A tyrosine offers its aromatic ring from a helix near the N-terminus of our target, the bacterial acyl-coenzyme A thioesterase PaaI. The binder facing it is a nanobody of 112 residues. All structures and binding effects here are model predictions, and experiments might tell a different story.

Target sequence: MDDPNITYAREIVAKDPMASFLGIRLEEVRRAYARLSVEVRPEYLNAHDRAHGMILSSMIDQAAAVAANSMEDDVLLVELKINYLAAAVPGERITAEARPVDIKKSLSLWTVDVRGASGTLVATGHALGYHRIRNKREGKKGGR

Starting nanobody: EVQLVESGGGLVQAGGSLRLSCVASGIINLRYSSAWYRQPPGNERDWVATIYGSIIRYADSVKGRFTVSRDNAKNTLYLQMNSLEPEDTATYYCWDHGEQIWGQGTLVTVSS

Modelled complex:
């Protein structure tokens, strides 16, 4: 059975213009879970020829966004806290995996681990999601 | 109350075309995210297509044959189905992501 919220996360959120530009690939999405990967391209390198923290933070942001938007609510990430723990090298395929810590009505907290090809923890982070109650509607009259 | 009402289903021969409509009543913003699904007899509901702003995504099984469009002034989502085959036989549903609601469905039967 196709869950329309999983389909939205897979076909819209995971394939948004930024993820497509960065080459971020969705490996798996389930309710409140996402796993993504990306190859460390030369454009992603820092001055020491290692994966820039910006690509690591992009992986964390995107994984949390996909996971959070696999549920009923429209969720915006409003805070990321990231620890960069090890280097990833050019050509390596790194993987981000997002999981919930706690899901409330208006807020959710997510952990995301980014691992290198060998399984080494490269970065870890927390993302805070704000749950919008309902999308605002164009053309709605008399509505809230 | 917010409702989605599909129409345009019917019996059609293989190779034929049908245009389905989904009219939203009440307060719905079809400009953001809406979708078509289908449920073949005795099977699970399958994704057909999603429209989100200017982005339209299709399931591989219908790509090139089906086209989604919408008329925001009429609060209506459309599914143009061409080159229909018996495997397209299903009840077709529209889905509104923002309201998290389904329509009642419209039956499409494609005969050989």
């Amino acid at each position: 059975m196709d869950d329309p919220n999983i389909t939205y996360a897979r076909e819209i959120v995971a394939k948004d213009p930024m993820a497509s530009f960065l080459g971020i690939r969705l490996e798996e999405v389930r309710r409140a879970y996402a796993r993504l990967s990306v190859e460390v391209r030369p454009e992603y390198l820092n001055a020491h020829d290692r994966a820039h923290g910006m690509i690591l933070s992009s992986m964390i942001d995107q994984a949390a966004a996909v996971a959070a938007n696999s549920m009923e609510d429209d969720v915006l990430l409003v805070e990321l806290k990231i620890n960069y723990l090890a280097a990833a090298v050019p050509g390596e395929r790194i993987t981000a995996e997002a999981r919930p810590v706690d899901i409330k009505k208006s807020l959710s907290l997510w952990t995301v681990d980014v691992r290198g090809a060998s399984g080494t923890l490269v970065a870890t982070g927390h993302a805070l999601g704000y749950h919008r109650i309902r999308n605002k509607r164009e053309g709605k009259k008399g509505g809230r | 109350e917010v409702q989605l009402v599909e129409s345009g289903g019917g019996l059609v021969q293989a190779g034929g075309s049908l245009r389905l409509s989904c009219v939203a009543s009440g307060i719905i913003n079809l400009r953001y995210s809406s979708a078509w699904y289908r449920q073949p007899p005795g099977n699970e509901r399958d994704w057909v297509a999603t429209i989100y702003g200017s982005i339209i995504r299709y399931a591989d099984s219908v790509k090139g044959r089906f086209t989604v469009s919408r008329d925001n002034a009429k609060n209506t989502l459309y599914l143009q189905m061409n080159s229909l085959e018996p495997e397209d036989t299903a009840t077709y549903y529209c889905w509104d992501h923002g309201e998290q609601i389904w329509g009642q469905g419209t039956l499409v039967t494609v005969s050989s």

Numbering runs sequentially along each chain, with no antibody scheme. The tyrosine is the target's Y8, in a helical stretch with P4, N5, T7, E11 and I12. Nearby target loops supply E72, D73, D74 and R134. Every edit is in the nanobody, and each mutant is compared with the baseline, the best design so far.

What happens to binding when the nanobody carries R57K? Result: Binding is predicted to deteriorate. In CDR2, R57 hydrogen-bonds to the backbone of target E11 and rests against E11 and K15. Lysine keeps the charge but loses that bond and only grazes E11, I12 and K15. Arginine's longer reach and broad guanidinium group probably matter more than charge alone.

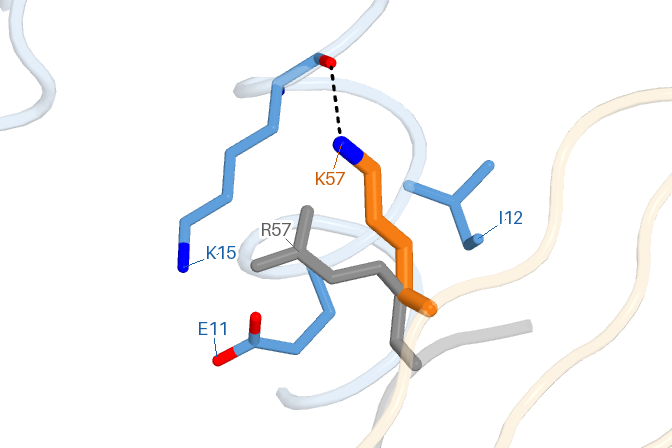
R57K beside target E11, I12 and K15, with the old side chain gray, the new one orange and target residues blue. Dashes in these pictures mark polar contacts in a single prediction; the text counts only contacts that most of the models share.

Is the mutant with I28T and G98Q worth synthesizing for tighter binding? Result: Yes, it is predicted to bind better. Position 28 in CDR1 makes no lasting target contact with either side chain. In CDR3, glutamine adds a faint touch on target R134 where glycine had none. So small a contact hardly explains the gain, and neither edit is tested alone. Both enter the baseline.

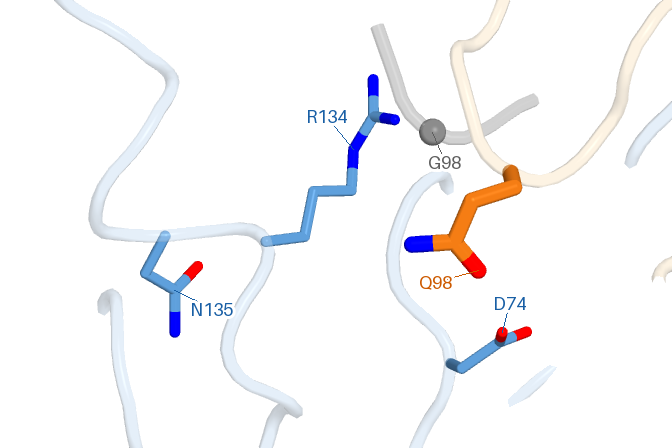
G98Q with target D74, R134 and N135.

Does G26A hurt binding? Result: No, predicted binding is essentially unchanged. This CDR1 position stays clear of the target as glycine or alanine, so the added methyl has nothing to engage. The baseline keeps glycine.

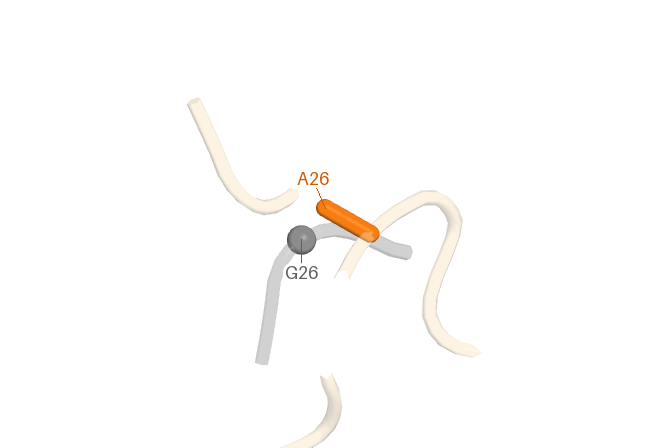
G26A, with no target residue near enough to draw.

How do Y32M and R57G together affect the favourability of binding? Result: It goes down sharply in the model. Position 32 in CDR1 has no stable target contact before or after. Glycine at 57 gives up the bond to the backbone of target E11, hardly reaching that residue, and the nanobody shifts its pose. Losing arginine is the likelier cause, given R57K, though Y32M may contribute.

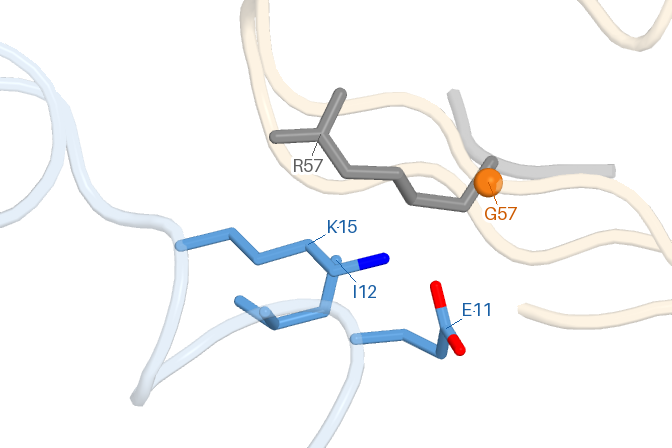
R57G with target E11, I12 and K15.

Gain, loss or no change from S33Q? Result: A predicted loss. Serine in CDR1 lightly touches target Y8, while glutamine brushes Y8 and D74 without gaining a hydrogen bond. The longer polar side chain may be awkward to accommodate beside the ring, but the contacts do not settle it.

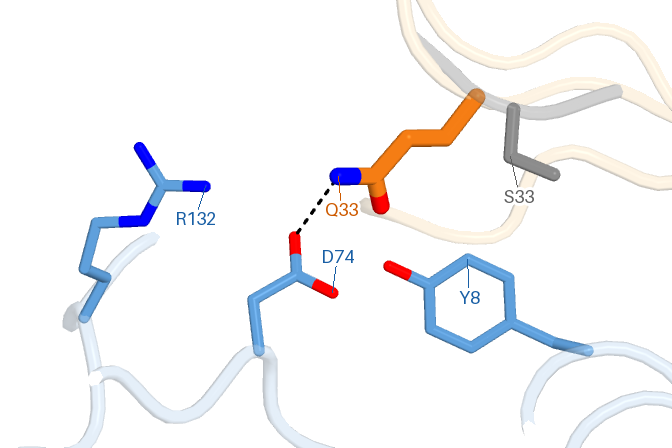
S33Q with target Y8, D74 and R132.

What becomes of binding with Q100Y? Result: It is expected to deteriorate. Q100 in CDR3 hydrogen-bonds to target N5 and lies against E72 and R134. Tyrosine keeps all of this and adds packing against N5, while the nanobody's H97 gains a backbone hydrogen bond with R134. The contacts do not explain the loss, a reminder that more of them need not mean a better design.

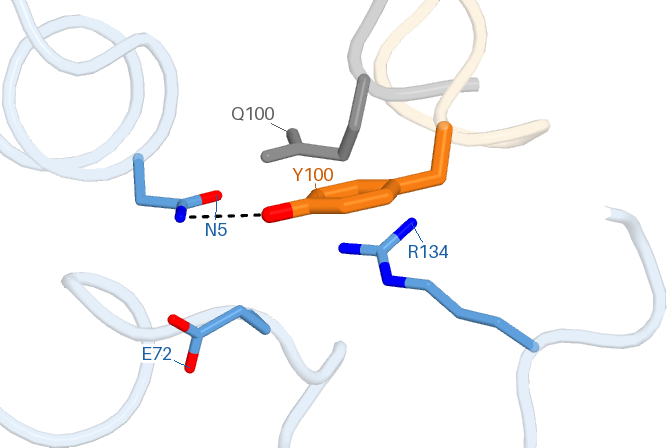
Q100Y with target N5, E72 and R134.

Is T50S worth making for tighter binding? Result: Probably not, as modelled binding looks unchanged. Threonine and serine at this CDR2 position both sit against target I12, and the mutant also brings nanobody I55 against target P17. The threonine methyl seems dispensable, but without a gain T50 stays.

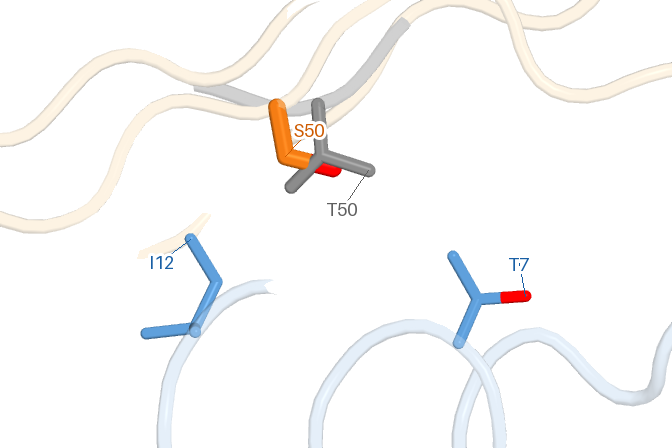
T50S with target T7 and I12.

Does combining Y32R and Q100R hurt binding? Result: Yes, the predicted damage is large. The mutant cannot be placed reliably, so its contacts are unknown. Y32 has no regular partner in the baseline, whereas Q100 bonds to target N5. An arginine at 100 might be repelled by target R134, but the edits cannot be separated.

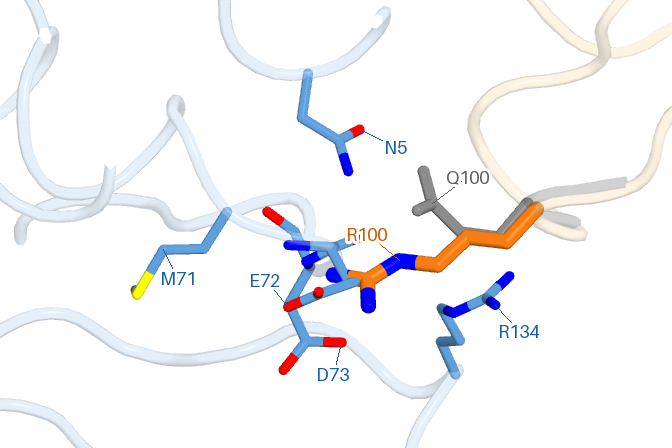
Q100R laid onto the baseline's pose, with target N5, M71, E72, D73 and R134.

How does binding favourability respond to Q98A with Q100A? Result: It is computed to fall steeply. No dependable binding arrangement emerges. These CDR3 alanines remove both the amide that grazes target R134 and the one that bonds to N5. Q100 has more to lose, which makes it the stronger suspect.

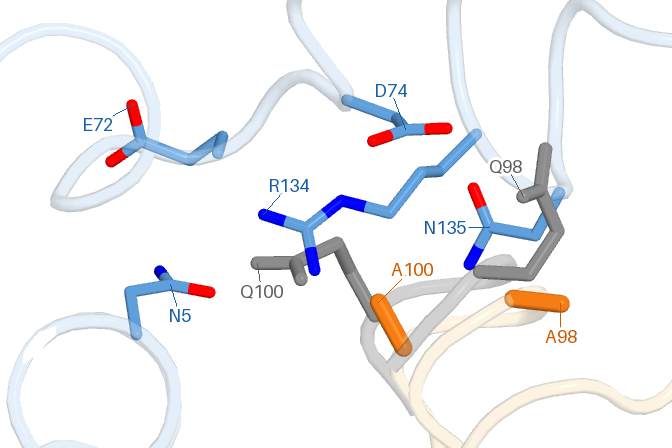
Q98A and Q100A with target N5, E72, D74, R134 and N135.

Gain, loss or no change from Y32L? Result: No change is predicted. Neither side chain holds a target contact, and the baseline keeps tyrosine. The ring evidently is not required, which makes the similarly hydrophobic Y32M a less likely culprit earlier. It says little about charged replacements.

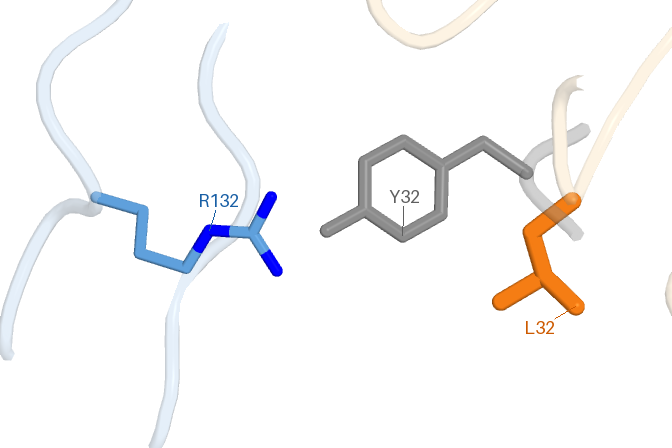
Y32L with target R132.

What happens to binding when the nanobody carries Y32D and Q100E? Result: Predicted binding deteriorates badly. The model finds no trustworthy pose. Glutamate has glutamine's shape, but cannot donate a hydrogen bond from its side chain and would put negative charge beside target E72. Aspartate at 32 could also unsettle CDR1, so the blame remains open.

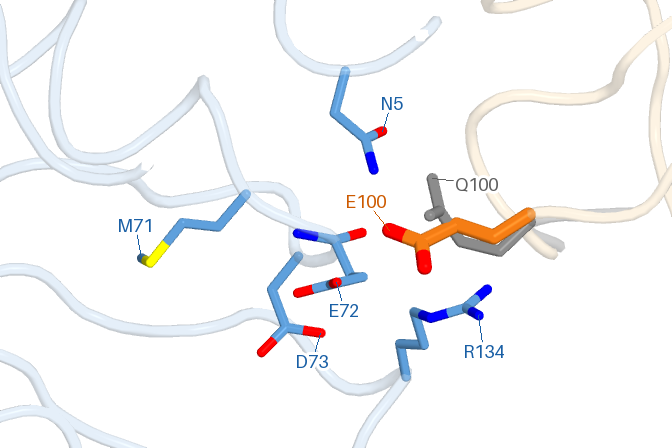
Q100E laid onto the baseline's pose, with target N5, M71, E72, D73 and R134.

Is the mutant with H97A and E99R worth synthesizing? Result: No, it is predicted to bind far worse. Its position on the target is uncertain. In the baseline's CDR3, H97 bonds to target N5 and nestles against N5 and Y8, while E99 just reaches R134. Alanine removes the bonding ring and arginine brings like charge toward R134, and either could be costly.

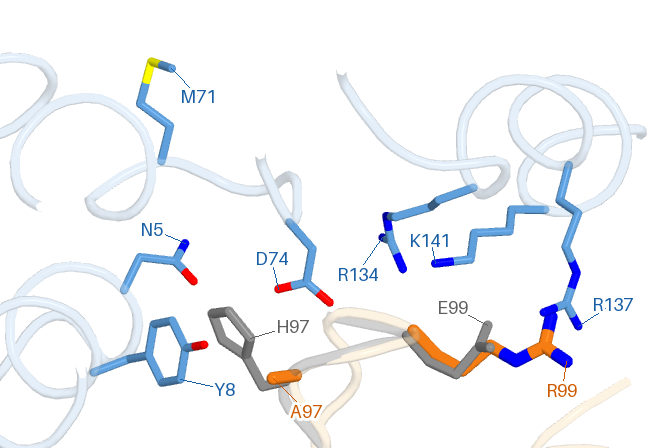
H97A and E99R laid onto the baseline's pose, with target N5, Y8, M71, D74, R134, R137 and K141.

Does pairing R57S with W95M hurt binding? Result: Yes, severely, according to the prediction. No convincing complex is found. Serine is probably too short to replace the bond from R57 to target E11, and methionine lacks the broad ring that W95 in CDR3 lays against target P4. The result fits the other losses at 57, leaving the cost of W95M unknown.

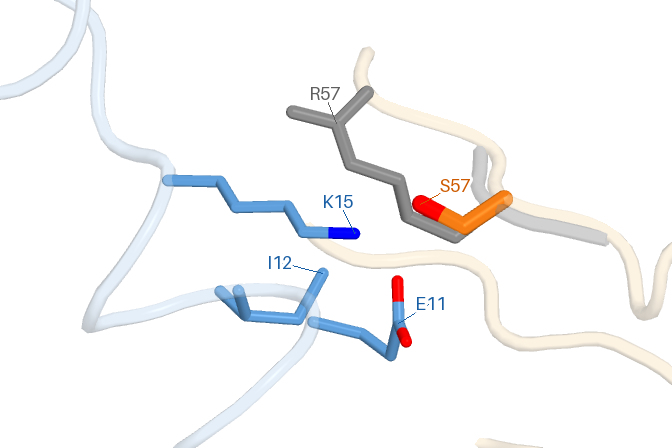
R57S laid onto the baseline's pose, with target E11, I12 and K15.

How is the favourability of binding affected by S54R and H97R? Result: It goes up in the model. Position 54 in CDR2 has no settled target contact either way. R97 keeps histidine's bond to target N5 and its contact with Y8, then reaches further to hydrogen-bond with the backbones of N69, M71 and D73 and form a salt bridge with D74. Guanidinium suits such a cluster of oxygen atoms.

Elsewhere, nanobody Y37 bonds to target T7 and W95 meets N5. Framework residues R45 and W47 lose their backbone bonds to target D2, but the like-charge pairing of D46 with D2 also disappears. R97 plausibly drives the gain, although it is not isolated from S54R. Both edits join the baseline.

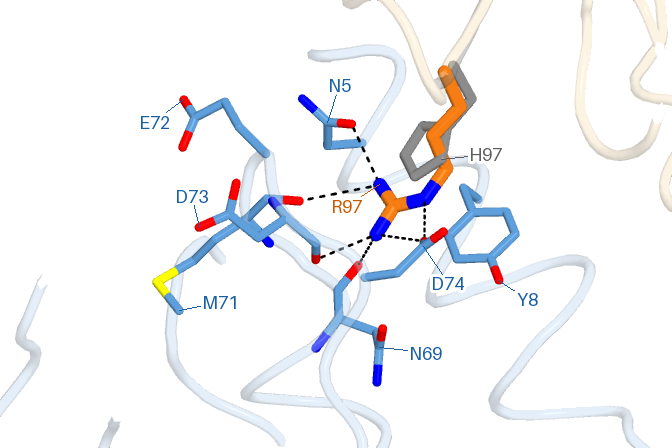
H97R with target N5, Y8, N69, M71, E72, D73 and D74.

Gain, loss or no change from R97Y? Result: A large predicted loss. Tyrosine touches target P4 and Y8 and bonds to the P4 backbone, but forfeits arginine's links to N5, N69, M71, D73 and D74. The pose moves, nanobody S33 leaves Y8, and D46 again approaches target D2. A neutral ring apparently cannot replace the charged network.

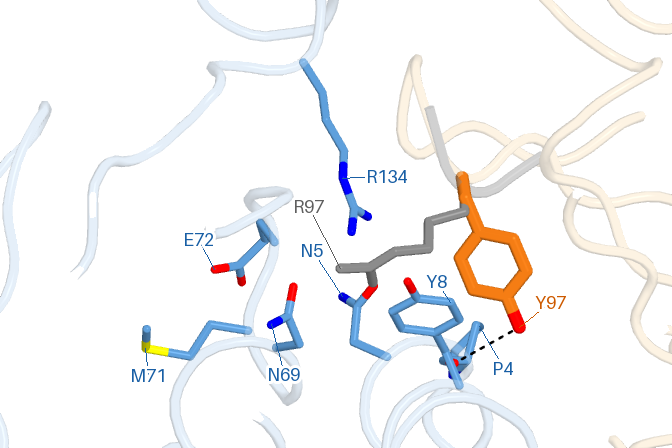
R97Y with target P4, N5, Y8, N69, M71, E72 and R134.

What becomes of binding with S33A and R97Y together? Result: It is predicted to deteriorate greatly. Alanine at 33 only skims target Y8, and Y97 retains just the Y8 contact. Nanobody Q100 also loses a bond to the backbone of target E72. R97Y alone is enough for a large loss, so this says little about S33A.

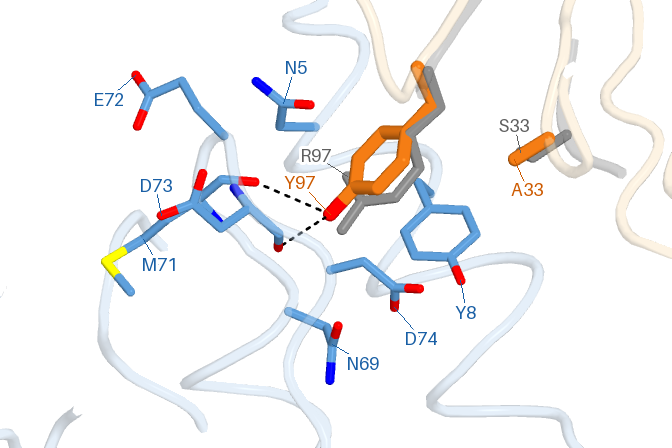
S33A and R97Y with target N5, Y8, N69, M71, E72, D73 and D74.

Is Y52N worth synthesizing for tighter binding? Result: Yes, the prediction favors it. Tyrosine in CDR2 leans on target Y8 and I12, while asparagine keeps only I12. Nanobody I55 now meets target P17, R57 trades packing against E11 for I12, and Y37 loses its bond to T7. The smaller residue may let CDR2 settle more comfortably along the helix, though the contacts do not prove it. Y52N is carried forward.

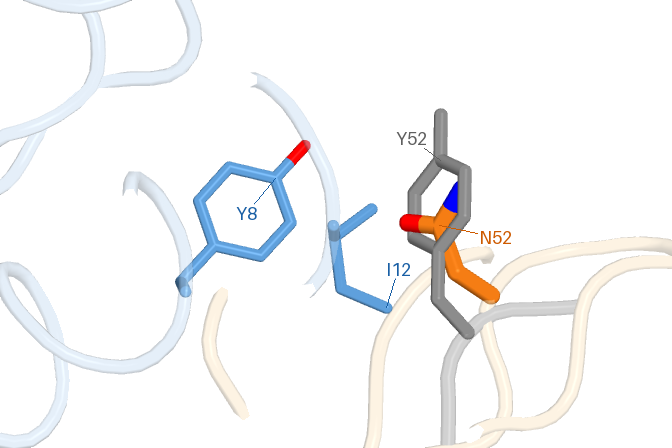
Y52N with target Y8 and I12.

The best design overall carries I28T, Y52N, S54R, H97R and G98Q. Its interface is confidently modelled, and its predicted binding is far better than that of the starting nanobody.

Final nanobody: EVQLVESGGGLVQAGGSLRLSCVASGITNLRYSSAWYRQPPGNERDWVATINGRIIRYADSVKGRFTVSRDNAKNTLYLQMNSLEPEDTATYYCWDRQEQIWGQGTLVTVSS

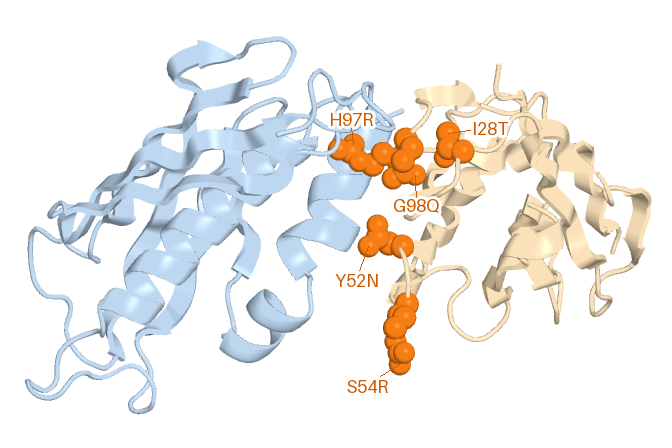
The whole final complex, target pale blue and nanobody pale orange, with side chains that differ from the start as orange spheres.

For this target, the predictions favor arginine at nanobody position 97, linking target N5 and Y8 to the backbones of N69, M71 and D73 and the charge of D74. They favor another arginine at 57, which bonds to the backbone of target E11 and, in the final design, also forms a salt bridge with it. Position 100 does best as glutamine, a neutral amide between target N5 and E72.

Compact side chains suit the helix face: serine at 33 against target Y8, and threonine or serine at 50 and asparagine at 52 against I12. Nanobody Y37, W95 and W102 cover target P4, and W47 lies on T7 and E11, although none is tested alone. The predictions argue against shortening R57, placing tyrosine at 97 or 100, or lengthening S33 to glutamine, and they suggest caution with new charges at 32, 99 and 100, which appear only in poorly scoring pairs.